Side-chain swaps in an antibody Fv against an HTH LytTR-type domain-containing protein

The target is an HTH LytTR-type domain-containing protein, with the sequence: QQAPLVTEPAFAYFKTDKRLEQVLFADIEYVEALGDYLRIFLPDRNIVTHLTVKKLLEILPNGLFVRVHRSHIVQLRHIRSMEGNMLRLSSGKELLIGPNYRDEVRNLMKQRLANP

The starting Fv, numbered sequentially along each chain, is: VH: EVQLVESGGDLVKPGGSLKLSCAASRFDFELHLMSWVRQTPDKRLEWVATITLYGSRTYYPDSVKGRFTISRDNAKNTLYLQMSSLRSEDTAMYYCARHWDYVMAYWGQGTSVTVSS VL: DVVMTQTPLSLPVSLGDQASISCRSSQSVVDSSGVAYLHWYLQKPGQSPKVLMYKATNRFSGVSDRFSGSGSGTDFTLKISRVEAEDLGVYFCSQFQQGRSTFGAGTKLELK

In silico complex, binder last:
């Protein structure tokens, strides 16, 4: 008997200083680490939560997010262009890909290239 | 070049309802936060609604909360504003706006709503 | 809500003048990382508003370097170094935070 495919959750709750915040993963543009905290950038707001980059990567949907720097995670859909090691996101945010992350980022983008 | 075209503005009586549309083109509509902003006859600007990329959150000022509903259909690249229980103070030019980097960087031409007896 | 107060409401100028417009917010519009969510729009007669400056100091694409923005916390200023005819219209400041926006009443830049 095959078990049914496990679907990944569409959202999670993050603790902030006042309350639990529900965050739909599709709304996340990027995440920035600031000391022991993460700042999660959404189109309408950002939230700050006590969590590590490693732990956040464990809960995010596989294949939709990529770590581009020791301190940054980006949703692939929001990478609008790459020039050299510079990413430009939907918001206009520019991020340099960290040296240890360049191969992974380029490999993920290569999988979506349309060139002949 | 971003294109936003509002429609559906009309003359309505107080207590009436109206649905505005904003047709979006020449950008990936589903990747952007959208808002409605109105300009009253005295030329003041008032933000009236914001909707996230997939509608997981919506925002309204107290002046319209409970009467206006923002929605979007990403498959049709269209933003909507359903207005009900309209009042004379809702008379305004209604603009659709696309956000970029937390600023409303692109605005349509507007559609005119008049609420009068 | 964050109340945005612009002064002056009307600013008569001659072409070539410097112009300065003040915007004050009822509470800080600067986040913990130092980003100010304060923006400036220009509305020319018969047109919809267009973004001029964002995040207090940044000129939007295509905006002349005659425009500069400054300020922090609750107090912000837009300056025009040499007013040209194309600069005439109504200037609005605004803030956008947590999905919500409020606008100042506007400053009409007009010829004497």
């Amino acid at each position: 008997q095959q078990a049914p495919l496990v679907t990944e959750p569409a959202f999670a709750y993050f603790k902030t200083d006042k309350r639990l915040e529900q965050v739909l993963f599709a709304d996340i543009e990027y995440v920035e680490a600031l000391g022991d905290y993460l700042r999660i950038f959404l189109p309408d707001r950002n939230i700050v939560t006590h969590l590590t980059v490693k732990k956040l990567l464990e809960i995010l949907p596989n294949g939709l997010f990529v770590r581009v720097h020791r301190s940054h995670i980006v949703q692939l859909r929001h990478i609008r262009s790459m020039e050299g090691n510079m990413l430009r996101l939907s918001s206009g945010k520019e991020l340099l890909i960290g040296p240890n992350y360049r191969d992974e980022v380029r490999n993920l983008m290569k999988q979506r290239l349309a060139n002949p | 070049e971003v294109q936003l075209v509002e429609s559906g503005g009309d003359l309505v009586k107080p207590g009436g309802s109206l649905k505005l549309s904003c047709a979006a083109s020449r950008f990936d509509f589903e990747l952007h936060l959208m808002s409605w902003v109105r300009q009253t006859p005295d030329k003041r600007l008032e933000w009236v609604a914001t909707i996230t990329l997939y509608g997981s959150r919506t925002y309204y000022p107290d002046s319209v909360k409970g009467r206006f509903t923002i929605s979007r259909d990403n498959a049709k690249n269209t933003l909507y504003l359903q207005m009900s229980s309209l009042r004379s103070e809702d008379t305004a030019m209604y603009y659709c706006a696309r956000h970029w980097d937390y600023v409303m960087a692109y605005w349509g031409q507007g559609t005119s709503v008049t609420v009068s007896s | 809500d964050v109340v945005m107060t612009q002064t002056p409401l009307s600013l008569p100028v001659s072409l070539g003048d410097q112009a300065s417009i003040s915007c004050r917010s009822s509470q800080s519009v600067v986040d913990s990382s130092g980003v100010a969510y304060l923006h400036w729009y220009l509305q020319k007669p018969g047109q919809s508003p267009k973004v001029l400056m964002y995040k207090a100091t940044n000129r939007f694409s295509g905006v002349s370097d005659r425009f500069s923005g400054s300020g922090s916390g609750t107090d912000f200023t837009l300056k025009i170094s040499r007013v040209e005819a194309e600069d005439l219209g109504v200037y609005f400041c605004s803030q956008f935070q947590q999905g919500r926006s409020t606008f100042g009443a506007g400053t009409k830049l007009e010829l004497k």

All structures here are computed, and every statement about binding is a prediction from a modeled interface rather than a measurement.

The first trial makes H:L31Y in heavy-chain CDR-H1, together with nearby H:L33W, and underperforms the starting design in silico by a wide margin. H:L31 originally rests against target R77, H78 and R80, and H:L33 against target P43 and D44 (target residues carry no prefix). The variant cannot be placed reliably on the target. Larger aromatics may crowd these sites, though either swap could be responsible.

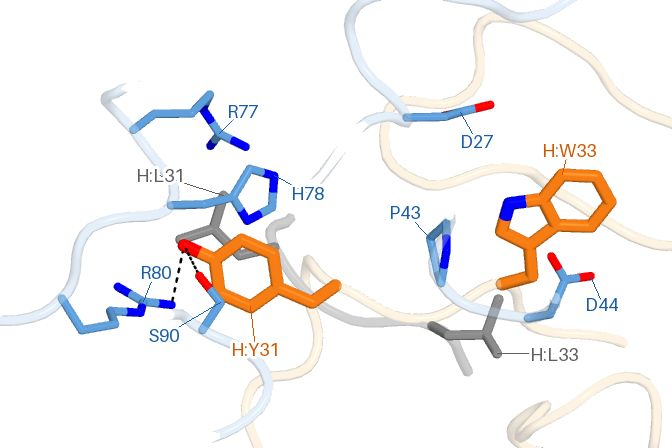
H:L31Y and H:L33W near target P43, D44, R77, H78 and R80, with old side chains gray, new ones orange and target residues blue. Only one of the repeated predictions is pictured each time, with dashes for its possible hydrogen bonds; only those that persist from model to model count as bonds in the text.

Trial 2 pairs H:W100H with L:S32V and performs about level with the starting design in silico. In CDR-H3, the tryptophan lies against S91 and G92, whereas histidine touches S91 and hydrogen-bonds to its backbone. In light-chain CDR-L1, valine lacks the hydroxyl with which L:S32 bonds to R39, and makes no lasting contact. The effects may be small or may cancel, and neither swap is kept.

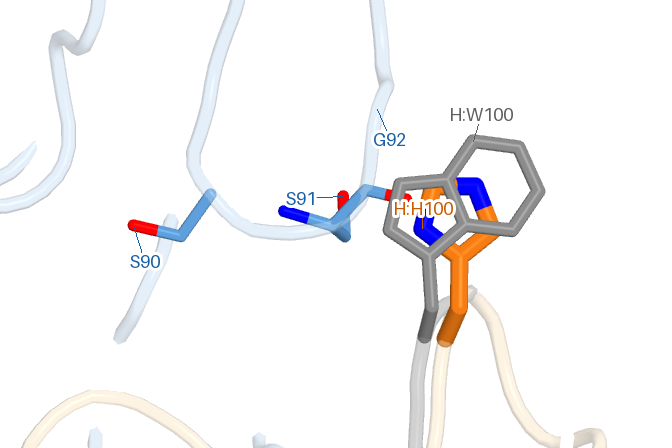
H:W100H beside target S90, S91 and G92.

With H:S56N and L:F96L, trial 3 underperforms badly in silico. H:S56 in CDR-H2 touches L24 and hydrogen-bonds to D27, while L:F96 in CDR-L3 lies against D44. No dependable pose emerges. Asparagine's longer amide may not reproduce the serine's bond, or leucine may substitute poorly for the flat ring.

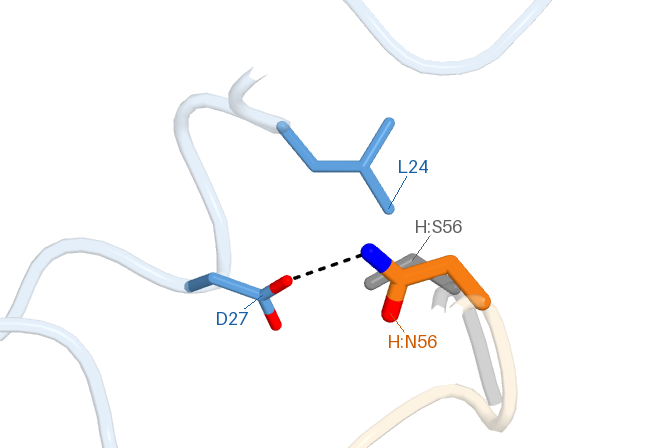
H:S56N beside target L24 and D27.

Trial 4, combining H:Y102H and L:S32P, also heavily underperforms in silico. H:Y102 hydrogen-bonds to the backbone of L42, and L:S32 to R39. The variant's placement is uncertain, but histidine's shorter reach could forfeit the former bond, while proline removes the serine hydroxyl and constrains the loop.

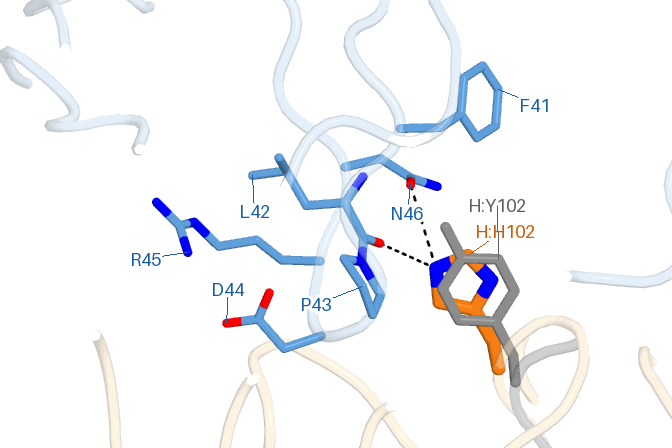
H:Y102H beside the target stretch from F41 to N46.

H:L33G accompanies H:Y102H in trial 5, and the pair underperforms severely in silico. Glycine removes the side chain that meets P43 and D44, so both swaps alter residues facing the same target loop. No reliable pose results. Histidine's presence in both trials casts suspicion on it without isolating its effect.

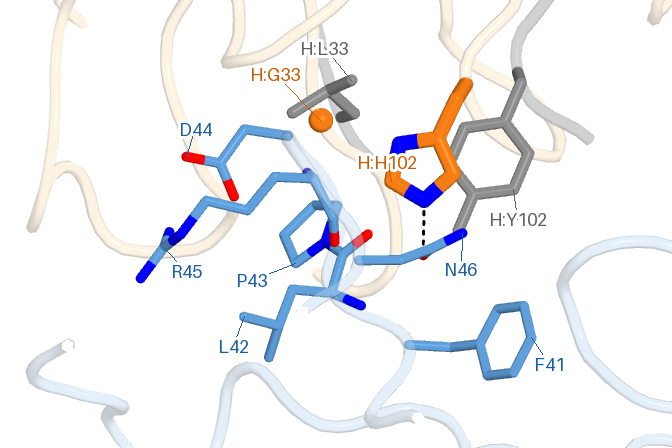
H:Y102H and H:L33G with target L42, P43, D44 and R45.

Trial 6 introduces H:L53Y and L:S33K, which outperform the starting design in silico. Leucine at H:53 reaches only P43, whereas tyrosine spans D27, P43 and H78, its ring and hydroxyl plausibly suiting this partly polar patch. L:S33 only grazes R39, but the longer lysine lies along L34 and R39. Nearby, H:T52 gains contact with P43 and L:S32 loses its bond to R39. Broader packing may explain the gain, and both swaps are carried forward in the best design so far.

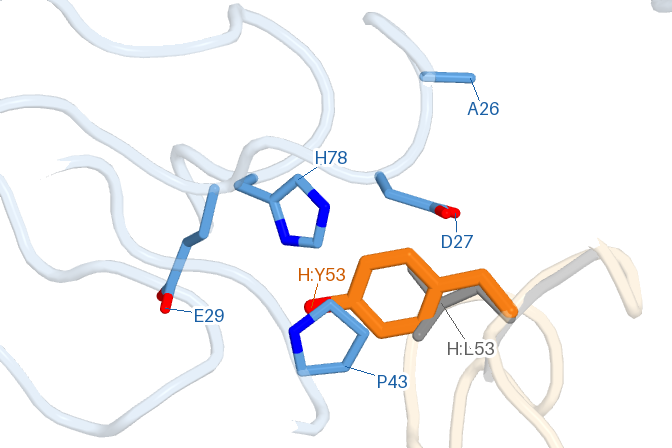
H:L53Y among target D27, P43 and H78.

In trial 7, L:Y37L and L:F96I greatly underperform the best design so far in silico. L:Y37 in CDR-L1 hydrogen-bonds to N46, which a leucine side chain cannot do. L:F96 now only brushes D44, though its ring might also support the surrounding antibody loops. With no trustworthy pose, these explanations remain tentative.

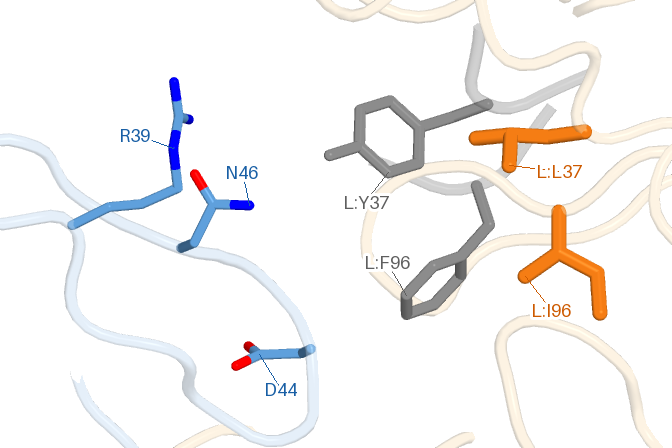
L:Y37L and L:F96I near target R39, D44 and N46.

H:L33P and L:F96W make up trial 8, which underperforms in silico by a large margin. The old residues both face D44, and H:L33 also meets P43. The new complex is unresolved. Proline could distort the backbone and tryptophan could be too bulky. Larger, smaller and more rigid replacements for H:L33 have now all fared poorly, although always alongside another swap.

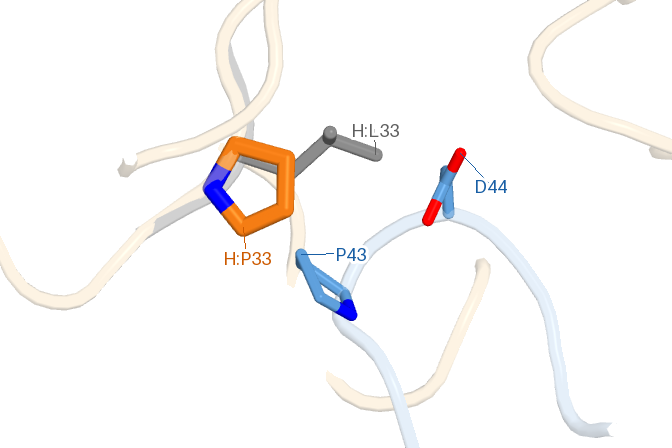
H:L33P, laid onto the earlier design's pose, beside target P43 and D44.

Trial 9 tests H:E30W with H:Y102Q and markedly underperforms in silico. Tryptophan removes the charge behind the salt bridge from H:E30, in CDR-H1, to R77. In the best design so far, H:Y102 bonds to the backbones of L42 and R45 and lies across P43, D44 and R45. Glutamine can form hydrogen bonds but lacks that broad ring. Either loss might explain why no convincing pose appears.

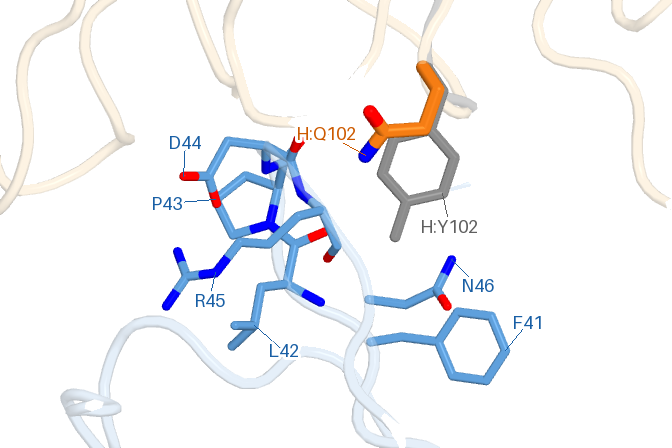
H:Y102Q, laid onto the earlier design's pose, beside target L42, P43, D44 and R45.

H:Y102Q returns with H:R57F in trial 10, again underperforming sharply in silico. H:R57 in CDR-H2 lies against R45 despite their like charges, and also forms a salt bridge with E21. Phenylalanine would remove both the repulsion and the bridge. The variant has no reliable placement, and the shared glutamine leaves the effect of H:R57F unclear.

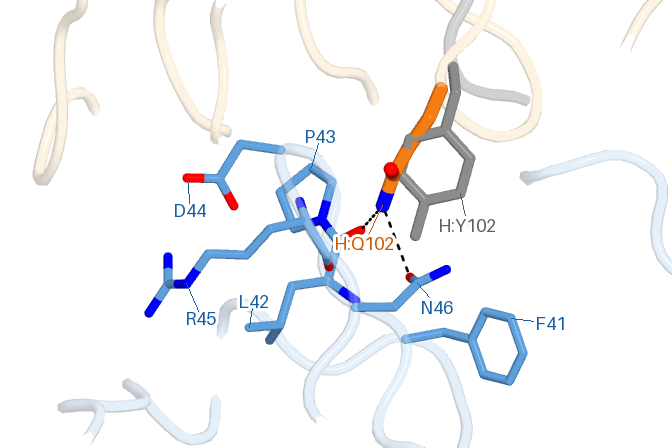
H:Y102Q with the target stretch from F41 to N46.

For trial 11 the swaps are H:Y53N and H:R57E, and the design underperforms drastically in silico. Asparagine is probably too short to span D27, P43 and H78 as tyrosine does. Glutamate might attract R45, but would set a negative charge near E21, the arginine's former partner. The modeling yields no firm pose to test either idea.

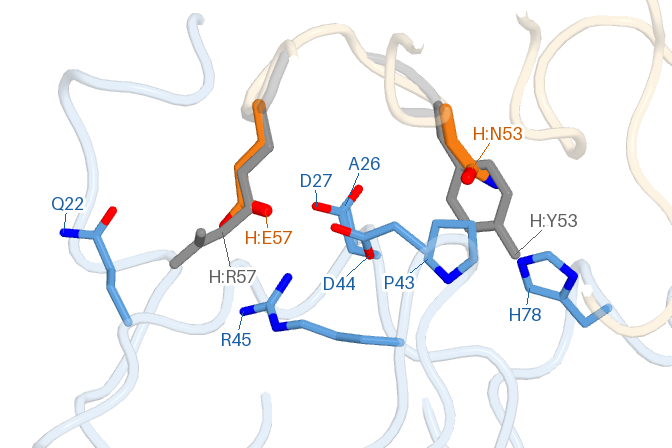
H:Y53N and H:R57E, laid onto the earlier design's pose, near target D27, P43, R45 and H78.

Trial 12 joins H:T52G to H:D101Y and strongly underperforms in silico. Glycine removes the threonine side chain that touches P43 and D44, and may loosen CDR-H2. H:D101 hardly meets S91, so its contacts say little about the cost of a tyrosine there. The variant's position on the target is again uncertain.

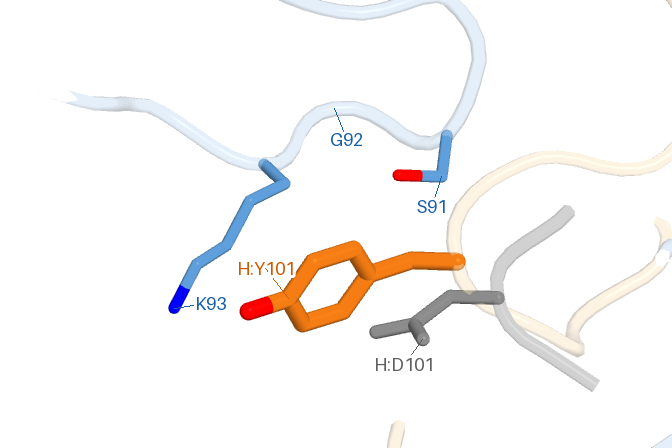
H:D101Y near target S91, G92 and K93.

Swaps H:L31H and H:Y53D, in trial 13, leave the design underperforming by far in silico, without a credible pose. Histidine puts a polar ring where leucine fits against R77, H78 and R80. Aspartate gives up the tyrosine's reach and brings a negative charge toward D27. Both could disturb the packing around H78.

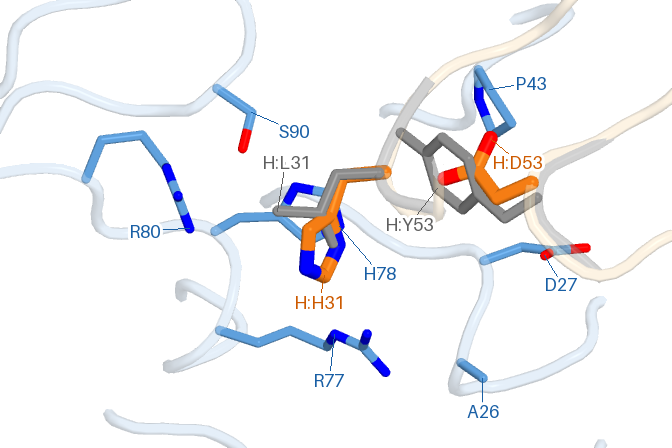
H:Y53D and H:L31H, laid onto the earlier design's pose, near target D27, P43, R77, H78 and R80.

Trial 14 combines H:E30D with the reversion H:Y53L, and plainly underperforms the best design so far in silico. Aspartate keeps the salt bridge to R77, but leucine retains only P43, losing D27 and H78, and H:T52 also loses P43. A new salt bridge from L:K33 to E32 and a backbone bond from L:Q98 to D44 do not compensate. The smaller footprint at H:53 is the likelier cause, consistent with trial 6.

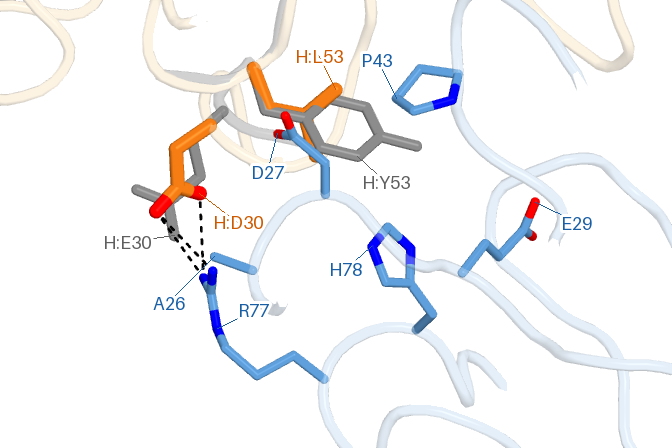
H:Y53L and H:E30D near target D27, P43, R77 and H78.

In trial 15, H:W100T and L:V35T outperform the best design so far in silico, and both are kept. Threonine at H:100 still touches S91 but gives up the tryptophan's contact with G92 and its bond to the S91 backbone. Neither residue at L:35, in CDR-L1, contacts the target consistently. Elsewhere, L:Q98 gains a backbone bond to D44. The swapped residues' contacts do not explain the gain, though the Fv may seat slightly differently.

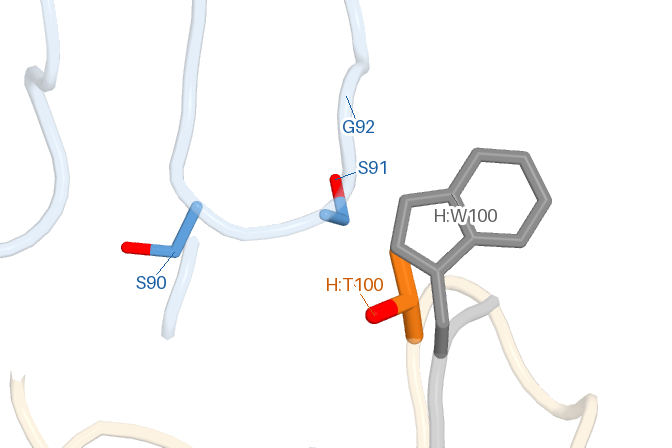
H:W100T beside target S90, S91 and G92.

Trial 16 makes H:E30D and L:K33F, outperforming the best design so far in silico, and both swaps stay. The shorter acid preserves the salt bridge to R77. Phenylalanine keeps the lysine's contacts with L34 and R39 and adds V48. A neutral ring plausibly suits these hydrophobic residues and avoids a positive charge beside R39, although its contribution is not isolated.

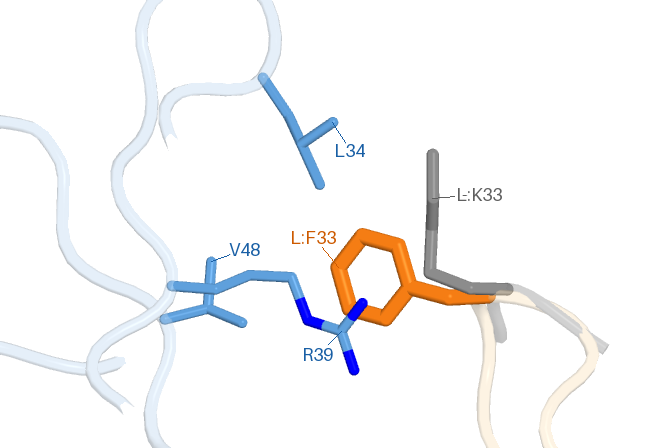
L:K33F against target L34, R39 and V48.

The best design overall comes from trial 16 and carries H:E30D, H:L53Y, H:W100T, L:S33F and L:V35T relative to the start. It far outperforms the starting design in silico, with a confidently predicted interface.

Its sequence is: VH: EVQLVESGGDLVKPGGSLKLSCAASRFDFDLHLMSWVRQTPDKRLEWVATITYYGSRTYYPDSVKGRFTISRDNAKNTLYLQMSSLRSEDTAMYYCARHTDYVMAYWGQGTSVTVSS VL: DVVMTQTPLSLPVSLGDQASISCRSSQSVVDSFGTAYLHWYLQKPGQSPKVLMYKATNRFSGVSDRFSGSGSGTDFTLKISRVEAEDLGVYFCSQFQQGRSTFGAGTKLELK

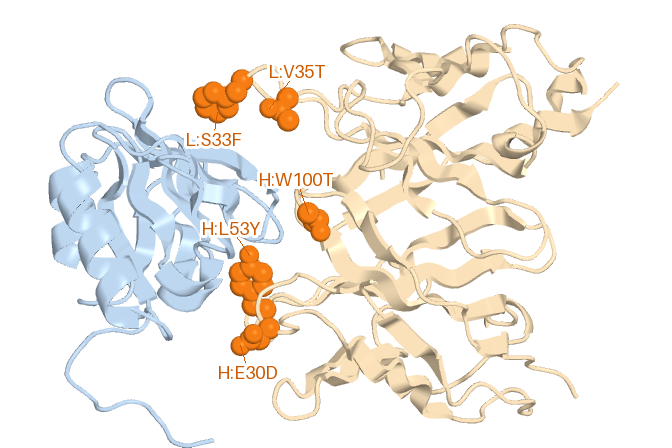
The whole final complex, with the target pale blue, the binder pale orange and side chains that differ from the start as orange spheres.

The predictions favor a binder that closely surrounds the target loop from L42 to R45. H:L33, H:T52 and L:F96 pack against it, H:Y59 and H:Y102 supply both rings and hydrogen bonds, and L:Q98 and L:G99 bond to D44 through the backbone. Around this center, the favored design places acids at H:28, H:30 and L:31, opposite R80, R77 and R39, and leucine at H:31 against R77, H78 and R80. Hydroxyl-bearing H:Y54, H:S56 and L:Y37 bond to R77, D27 and N46. The predictions also favor tyrosine at H:53, spanning D27, P43 and H78, and phenylalanine at L:33 over L34, R39 and V48, while a small threonine suffices at H:100.

They argue against shrinking H:Y53, replacing H:Y102 with a shorter polar residue, or altering H:L31, H:L33 or L:F96. Removing H:R57 also brings no predicted benefit in the pairs tried, despite its closeness to R45. Because every trial changes two residues, these preferences are inferences, best supported where a position recurs with different partners.